Target, an acylphosphatase from Bacteroidota: MRKSFNIIVAGKVQGVWFRSSTLRKASDLTIVGWVRNCENGNVEIHAEGEEMDLELFVEWCKVGPELARVDDITVSEAKEVRCDDFLIANKSIG

Starting nanobody, numbered sequentially along the chain: EVQLVESGGGVVQPGGSLRLSCVASRITVSESGTAWYRQTPGNQRDWLATIFRVGVTVYADSVKGRFTVSRDNAKNTVYLQMNSLRPEDTALYYCRDLRGNYWGQGTLVTVSS

Predicted complex (target, then binder):
Amino acid sequence: MRKSFNIIVAGKVQGVWFRSSTLRKASDLTIVGWVRNCENGNVEIHAEGEEMDLELFVEWCKVGPELARVDDITVSEAKEVRCDDFLIANKSIG
Amino acid sequence: EVQLVESGGGVVQPGGSLRLSCVASRITVSESGTAWYRQTPGNQRDWLATIFRVGVTVYADSVKGRFTVSRDNAKNTVYLQMNSLRPEDTALYYCRDLRGNYWGQGTLVTVSS
């Protein structure tokens, strides 16, 4: 089943290659959407894909890239916007 | 063989509470995500909530704040606590193991005045 989630990642998550690593992971899992840095220091992700792929994606988000320290993640239901690819964004898209 | 068995359904008045259980055999609930769904006659199954392998939870907007999913690894069981029940919550409730794509047989919840 296909789902759409919004994921907020908190911790030392900016300036650690989080966004570029997310793009690579999303590509590996056939997930489309976007990732951005938030002004409050968090990373925000919109992710659309198959439910099983999203489980693996959420697991990755709890860890992040090597230089990151992920303290917490929050996952919520998001409205599907039918993204074509996965992008690094400056603002939420949708 | 892998089995998921839901229980805890029944008849309850509006505003009431029920706790559903999903007991797994031949798989380990801590090694996979588990999702809860419900279905009314003639409709597709509606997703309600997921507890991911890593323990993070997510809820459909329609049940957020009223339903809580949890997991007891020692009993190999996933729960759905349902509060503030409404007549529109009347349905057959299923649990689903995400990694293996296994479904239970369902437990019936009826909310009626």

All structures and binding effects here are computed rather than measured.

## Variant 1

Problem: Binder G33 makes a backbone hydrogen bond to target E55, while binder S32, A35 and Y59 only graze the target. What does S32→T + G33→N + A35→L + Y59→H do?

Solution: Predicted binding is greatly reduced, and no reliable pose emerges. Larger side chains at 33 and 35 may crowd target E55 and E51, but no mutation is isolated.

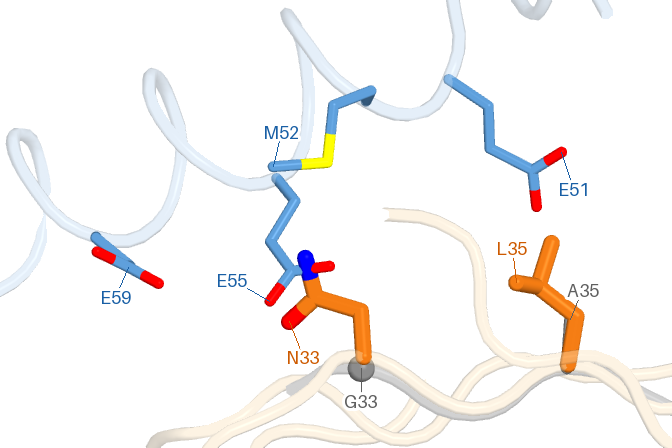
G33→N + A35→L on the earlier pose near target E51 and E55, with old side chains gray, new ones orange and target residues blue. Throughout, dashed lines are the polar contacts of just the one model drawn; the text counts only contacts that most of the models share.

## Variant 2

Problem: Binder F52 lies against target F5, E55 and V58, and the binder's own V58 meets target F5, V75 and S76. How does S32→A + G33→Y + F52→A + V58→I fare?

Solution: Computed binding goes down sharply, leaving the binder's placement uncertain. Removing the ring at 52 probably hollows out the hydrophobic contact around target F5, though the other mutations may contribute.

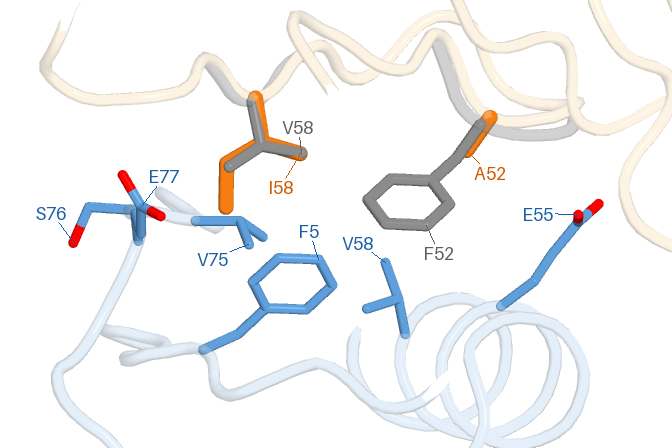
V58→I + F52→A on the earlier pose, near target F5, V58 and V75.

## Variant 3

Problem: Binder V54 touches target E59 and K62, binder V56 touches target K62, I73 and V75, and binder L98 touches target E51. What follows from V54→R + V56→I + Y59→R + L98→N?

Solution: The modelled interface deteriorates severely, with no dependable pose. Arginine at 54 might be repelled by target K62, and asparagine at 98 offers less nonpolar surface.

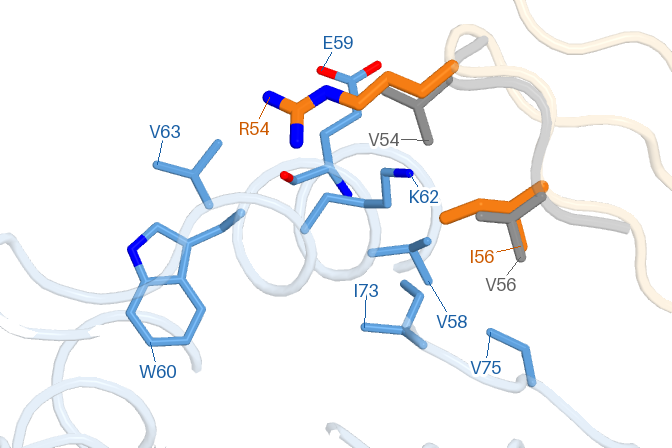
V56→I + V54→R on the earlier pose, near target E59, K62 and I73.

## Variant 4

Problem: Binder V58, in CDR2, rests on target F5, V75 and S76. What happens with V58→T alone?

Solution: Predicted binding falls steeply, and the binder cannot be placed with confidence. Threonine has nearly the shape of valine but swaps a methyl for a hydroxyl. Burying that polar group against target F5 and V75 is the likely cost.

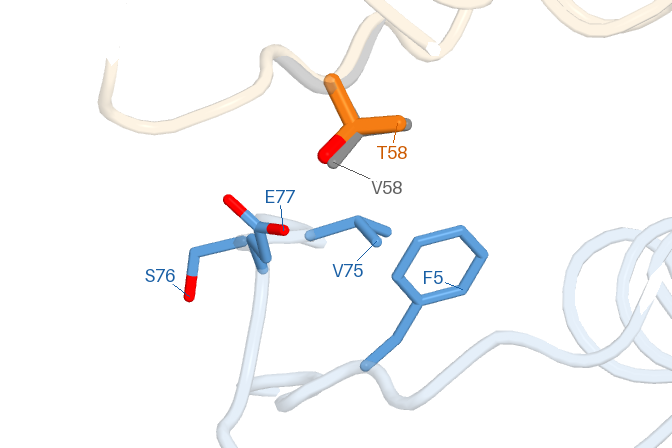
V58→T on the earlier pose, near target F5, V75 and S76.

## Variant 5

Problem: Binder R53, in CDR2, forms a salt bridge with target E59. What is the effect of R53→H?

Solution: Computed binding goes down. Histidine settles against target E55 and the salt bridge disappears, presumably because this shorter, mostly neutral side chain cannot replace arginine's reach and charge.

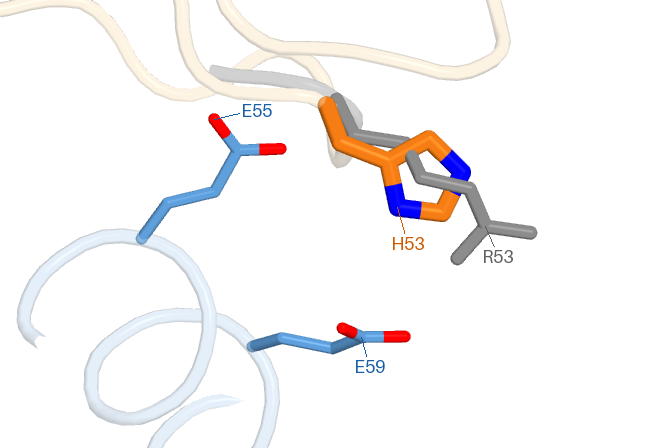
R53→H beside target E55 and E59.

## Variant 6

Problem: Binder A35 and T50 skim target E51, binder L98 leans on it, and binder F52 contacts target F5, E55 and V58. What comes of A35→N + T50→H + F52→A + L98→N?

Solution: Predicted binding is much reduced, and the pose is unresolved. As in variant 2, loss of the aromatic ring is a plausible cause, although it again comes with other mutations.

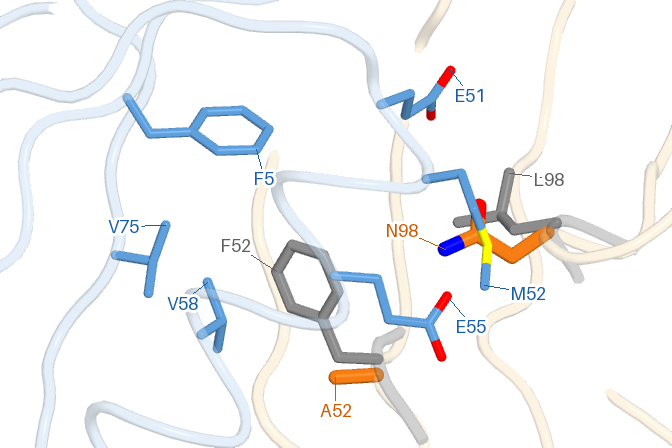
L98→N + F52→A on the earlier pose, near target F5, E51 and E55.

## Variant 7

Problem: Binder L98, in CDR3, sits against target E51. What does L98→I do?

Solution: Predicted binding is improved, and this variant replaces the starting design as the running best. Isoleucine keeps the contact with target E51 and adds target M52. Branching closer to the backbone seems to put nonpolar surface within reach of the methionine.

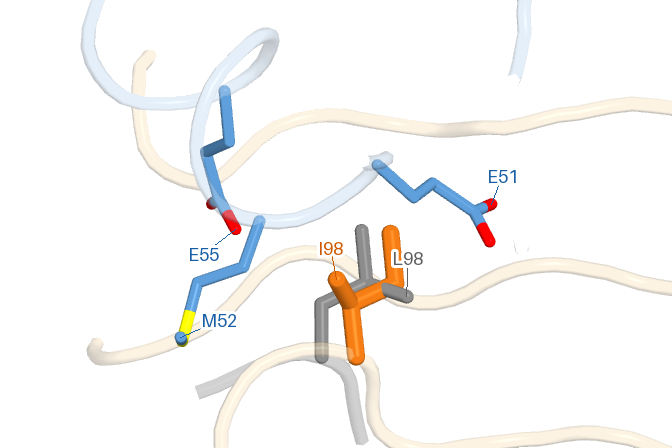
L98→I beside target E51 and M52.

## Variant 8

Problem: Binder S32 and G33 adjoin target E55, binder T57 brushes target V75, and binder V58 covers target F5, V75 and S76. How does S32→R + G33→H + T57→V + V58→L fare?

Solution: The modelled interface deteriorates badly and yields no trustworthy pose. Binder position 33 may lack room for a side chain, or leucine may fit poorly at 58.

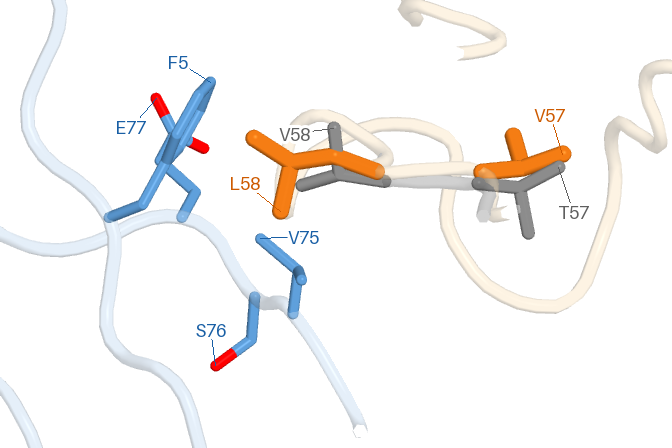
V58→L + T57→V on the earlier pose, near target F5 and V75.

## Variant 9

Problem: In the running best, binder R53 has a backbone hydrogen bond to target E55 and a salt bridge with target E59. What happens with R53→W?

Solution: Computed binding drops a long way, with no reliable placement. The mutation removes the charge that pairs with target E59, and among these neighbors the bulky ring apparently cannot compensate.

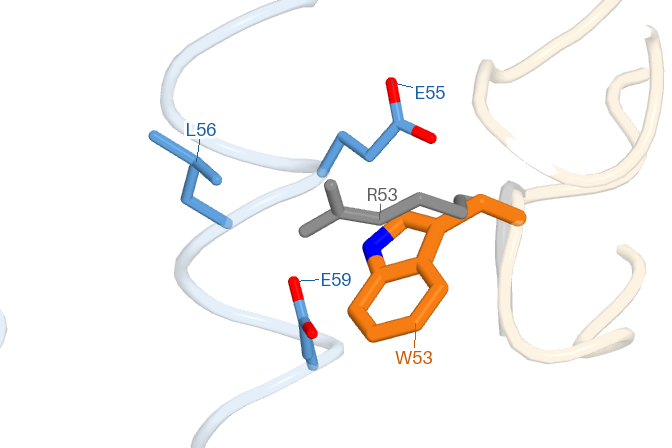
R53→W on the earlier pose, near target E55, L56 and E59.

## Variant 10

Problem: Binder R53 and V54 both contact target E59, binder V56 meets target V58, K62, I73 and V75, and binder R96 pairs with target E51. What follows from R53→W + V54→S + V56→I + R96→K?

Solution: The modelled interface improves, and all four mutations join the running best. Binder W53 lies along target E55, L56 and E59, with backbone hydrogen bonds to both glutamates. Binder S54 makes backbone and side-chain hydrogen bonds to target E59 and still touches target K62. Binder I56 and K96 keep their predecessors' partners, and binder Y37 gains a hydrogen bond to target K3.

Since tryptophan alone is harmful in variant 9, context matters. Serine may satisfy target E59 once the arginine is gone, but no single mutation can take the credit.

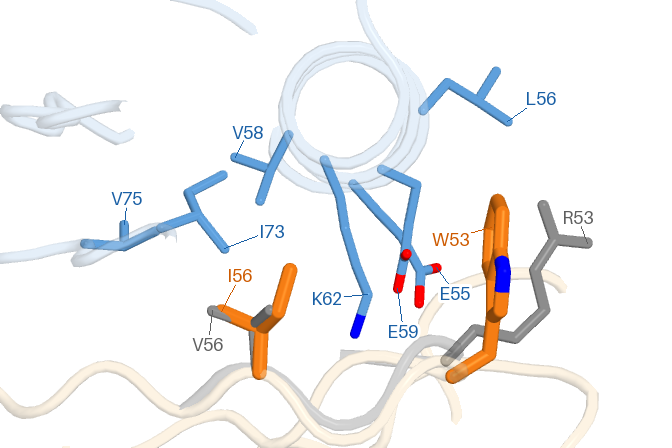
V56→I + R53→W beside target E55, L56, E59, K62 and I73.

## Variant 11

Problem: Binder S32 and T57 make only glancing contacts, binder V58 rests on target F5, V75 and S76, and binder K96 pairs with target E51. What does S32→N + T57→I + V58→A + K96→R do?

Solution: Predicted binding is reduced. Binder A58 reaches only target V75, while R96 keeps the salt bridge. Binder Y37 loses its bond to target K3, and binder W103 picks up target M1. Thinner packing at 58 is a likely contributor.

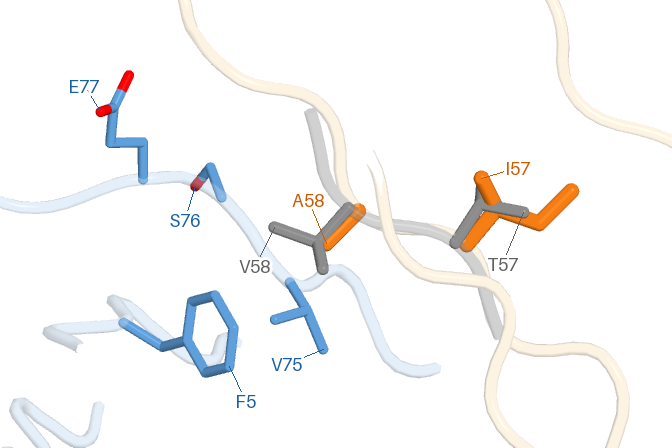
V58→A + T57→I beside target F5, V75 and S76.

## Variant 12

Problem: Binder W53 spans target E55, L56 and E59, and binder I98 touches target E51 and M52. Binder T57 grazes target V75, and binder G100 has no steady partner. What comes of W53→R + T57→A + I98→L + G100→Y?

Solution: Computed binding goes down sharply. Binder R53 forms a salt bridge with target E55 but gives up target L56 and E59, and binder L98 loses target M52. These losses probably explain the drop, as contacts at 57 and 100 stay the same.

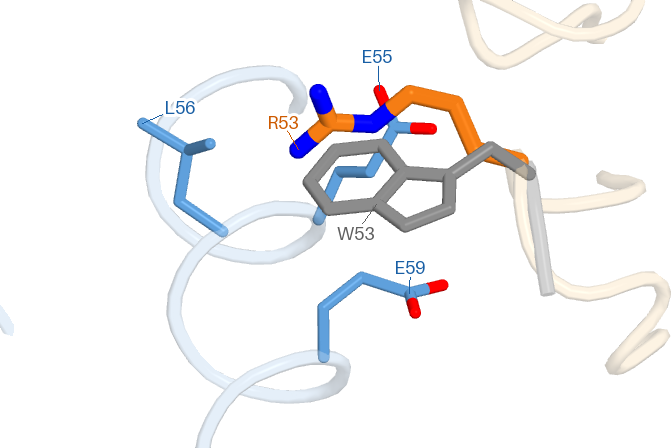
W53→R beside target E55, L56 and E59.

## Variant 13

Problem: Binder R99, in CDR3, lightly brushes target M52 and E55. What is the effect of R99→H?

Solution: Predicted binding is greatly reduced, and no dependable pose remains. Such faint contacts do not explain this, though arginine may provide longer-range attraction to the target's acidic helix.

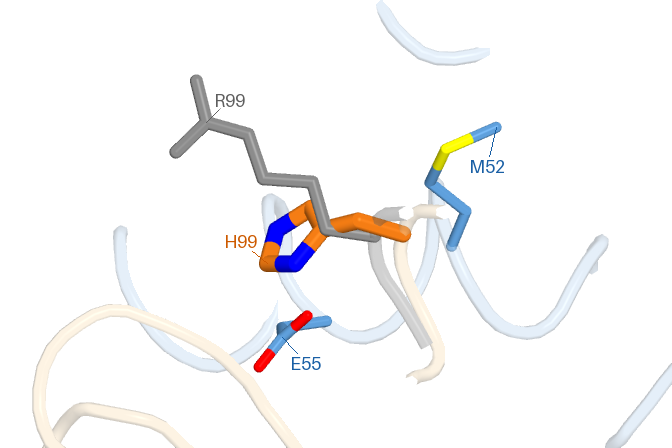
R99→H on the earlier pose, near target M52 and E55.

## Variant 14

Problem: Binder F52 contacts target F5, binder S54 bonds to target E59, binder K96 pairs with target E51, and binder R99 skims target E55. How does F52→L + S54→Q + K96→M + R99→Y fare?

Solution: The modelled interface deteriorates severely, leaving the pose uncertain. Removing two positive charges near the target's glutamates is probably costly, as may be losing the ring at 52.

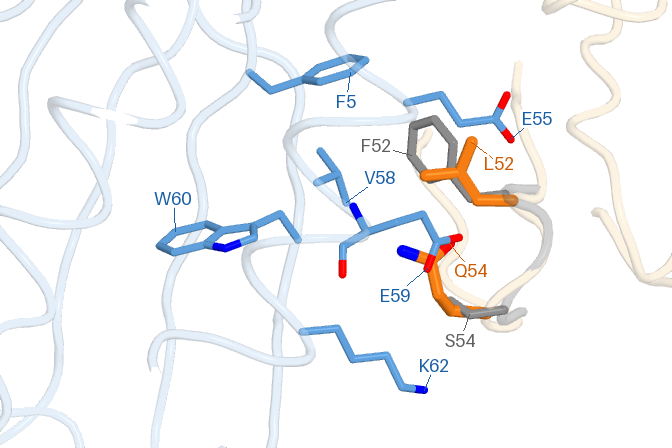
F52→L + S54→Q on the earlier pose, near target F5, E59 and K62.

## Variant 15

Problem: Binder F52 and V58 share target F5, binder S54 bonds to target E59, and binder I98 touches target E51 and M52. What follows from F52→N + S54→L + V58→I + I98→K?

Solution: Computed binding falls heavily, with no reliable pose. Two hydrophobic contact residues turn polar and the hydroxyl at 54 vanishes, any of which could be responsible.

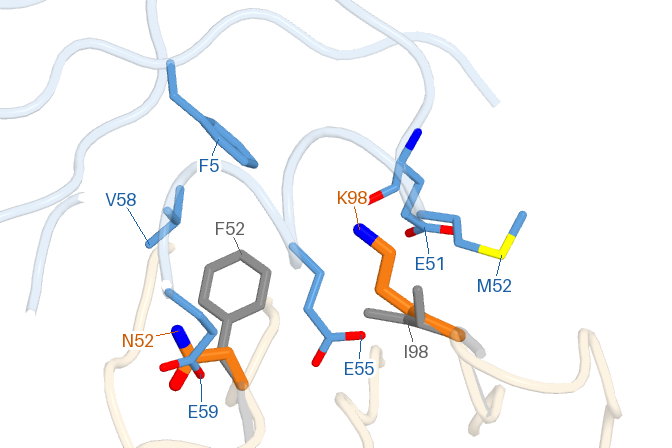
I98→K + F52→N on the earlier pose, near target F5, E51 and M52.

## Variant 16

Problem: Binder I56, in CDR2, nestles among target V58, K62, I73 and V75. What happens with I56→R?

Solution: Predicted binding is much reduced, and the binder's position is unresolved. A long, charged side chain probably fits this largely nonpolar patch poorly, especially beside the positive charge of target K62.

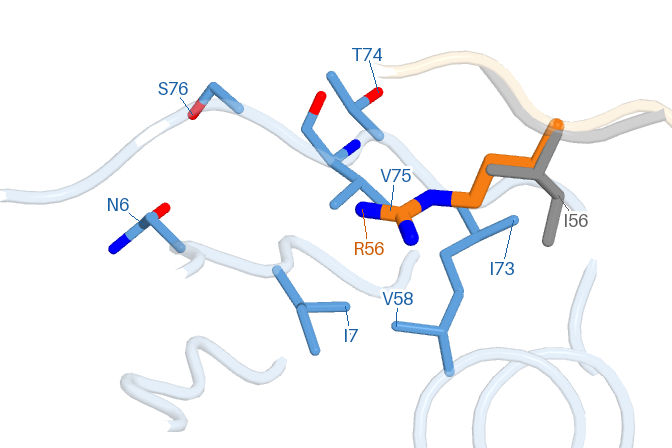
I56→R on the earlier pose, near target V58, I73 and V75.

## What the predictions favor

The overall best is variant 10, which carries R53→W + V54→S + V56→I + R96→K + L98→I. Its predicted binding is greatly improved over the start, and its interface is modelled with confidence.

Final sequence: EVQLVESGGGVVQPGGSLRLSCVASRITVSESGTAWYRQTPGNQRDWLATIFWSGITVYADSVKGRFTVSRDNAKNTVYLQMNSLRPEDTALYYCKDIRGNYWGQGTLVTVSS

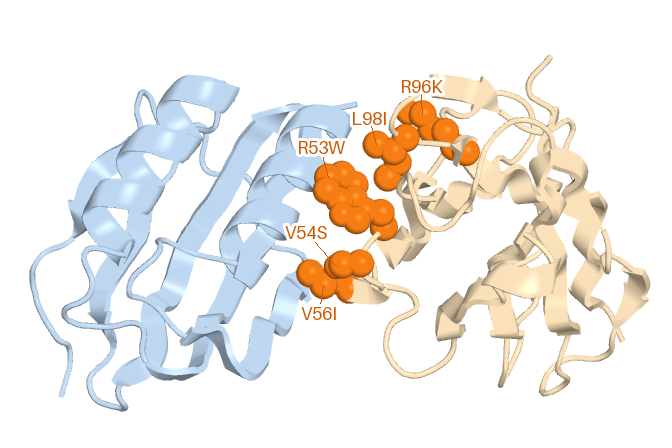
The whole final complex, with the target pale blue, the binder pale orange and side chains that differ from the start as orange spheres.

The predictions favor a hydrophobic center, with binder F52, I56 and V58 covering target F5, V58, I73 and V75. Along the target's acidic helix, they favor binder W53 together with a small hydrogen-bonding S54, a positive residue at 96 for target E51, isoleucine at 98 for target M52, and arginine at 99. Binder G33 keeps its backbone bond to target E55, and framework Y37 and W47 extend the interface to target M1, K3 and E77.

The clearest things to avoid in the binder are threonine at 58, arginine at 56, histidine at 53 or 99, and tryptophan at 53 on its own. Replacing binder G33 or F52 also looks unfavorable, though that evidence comes only from combined mutations.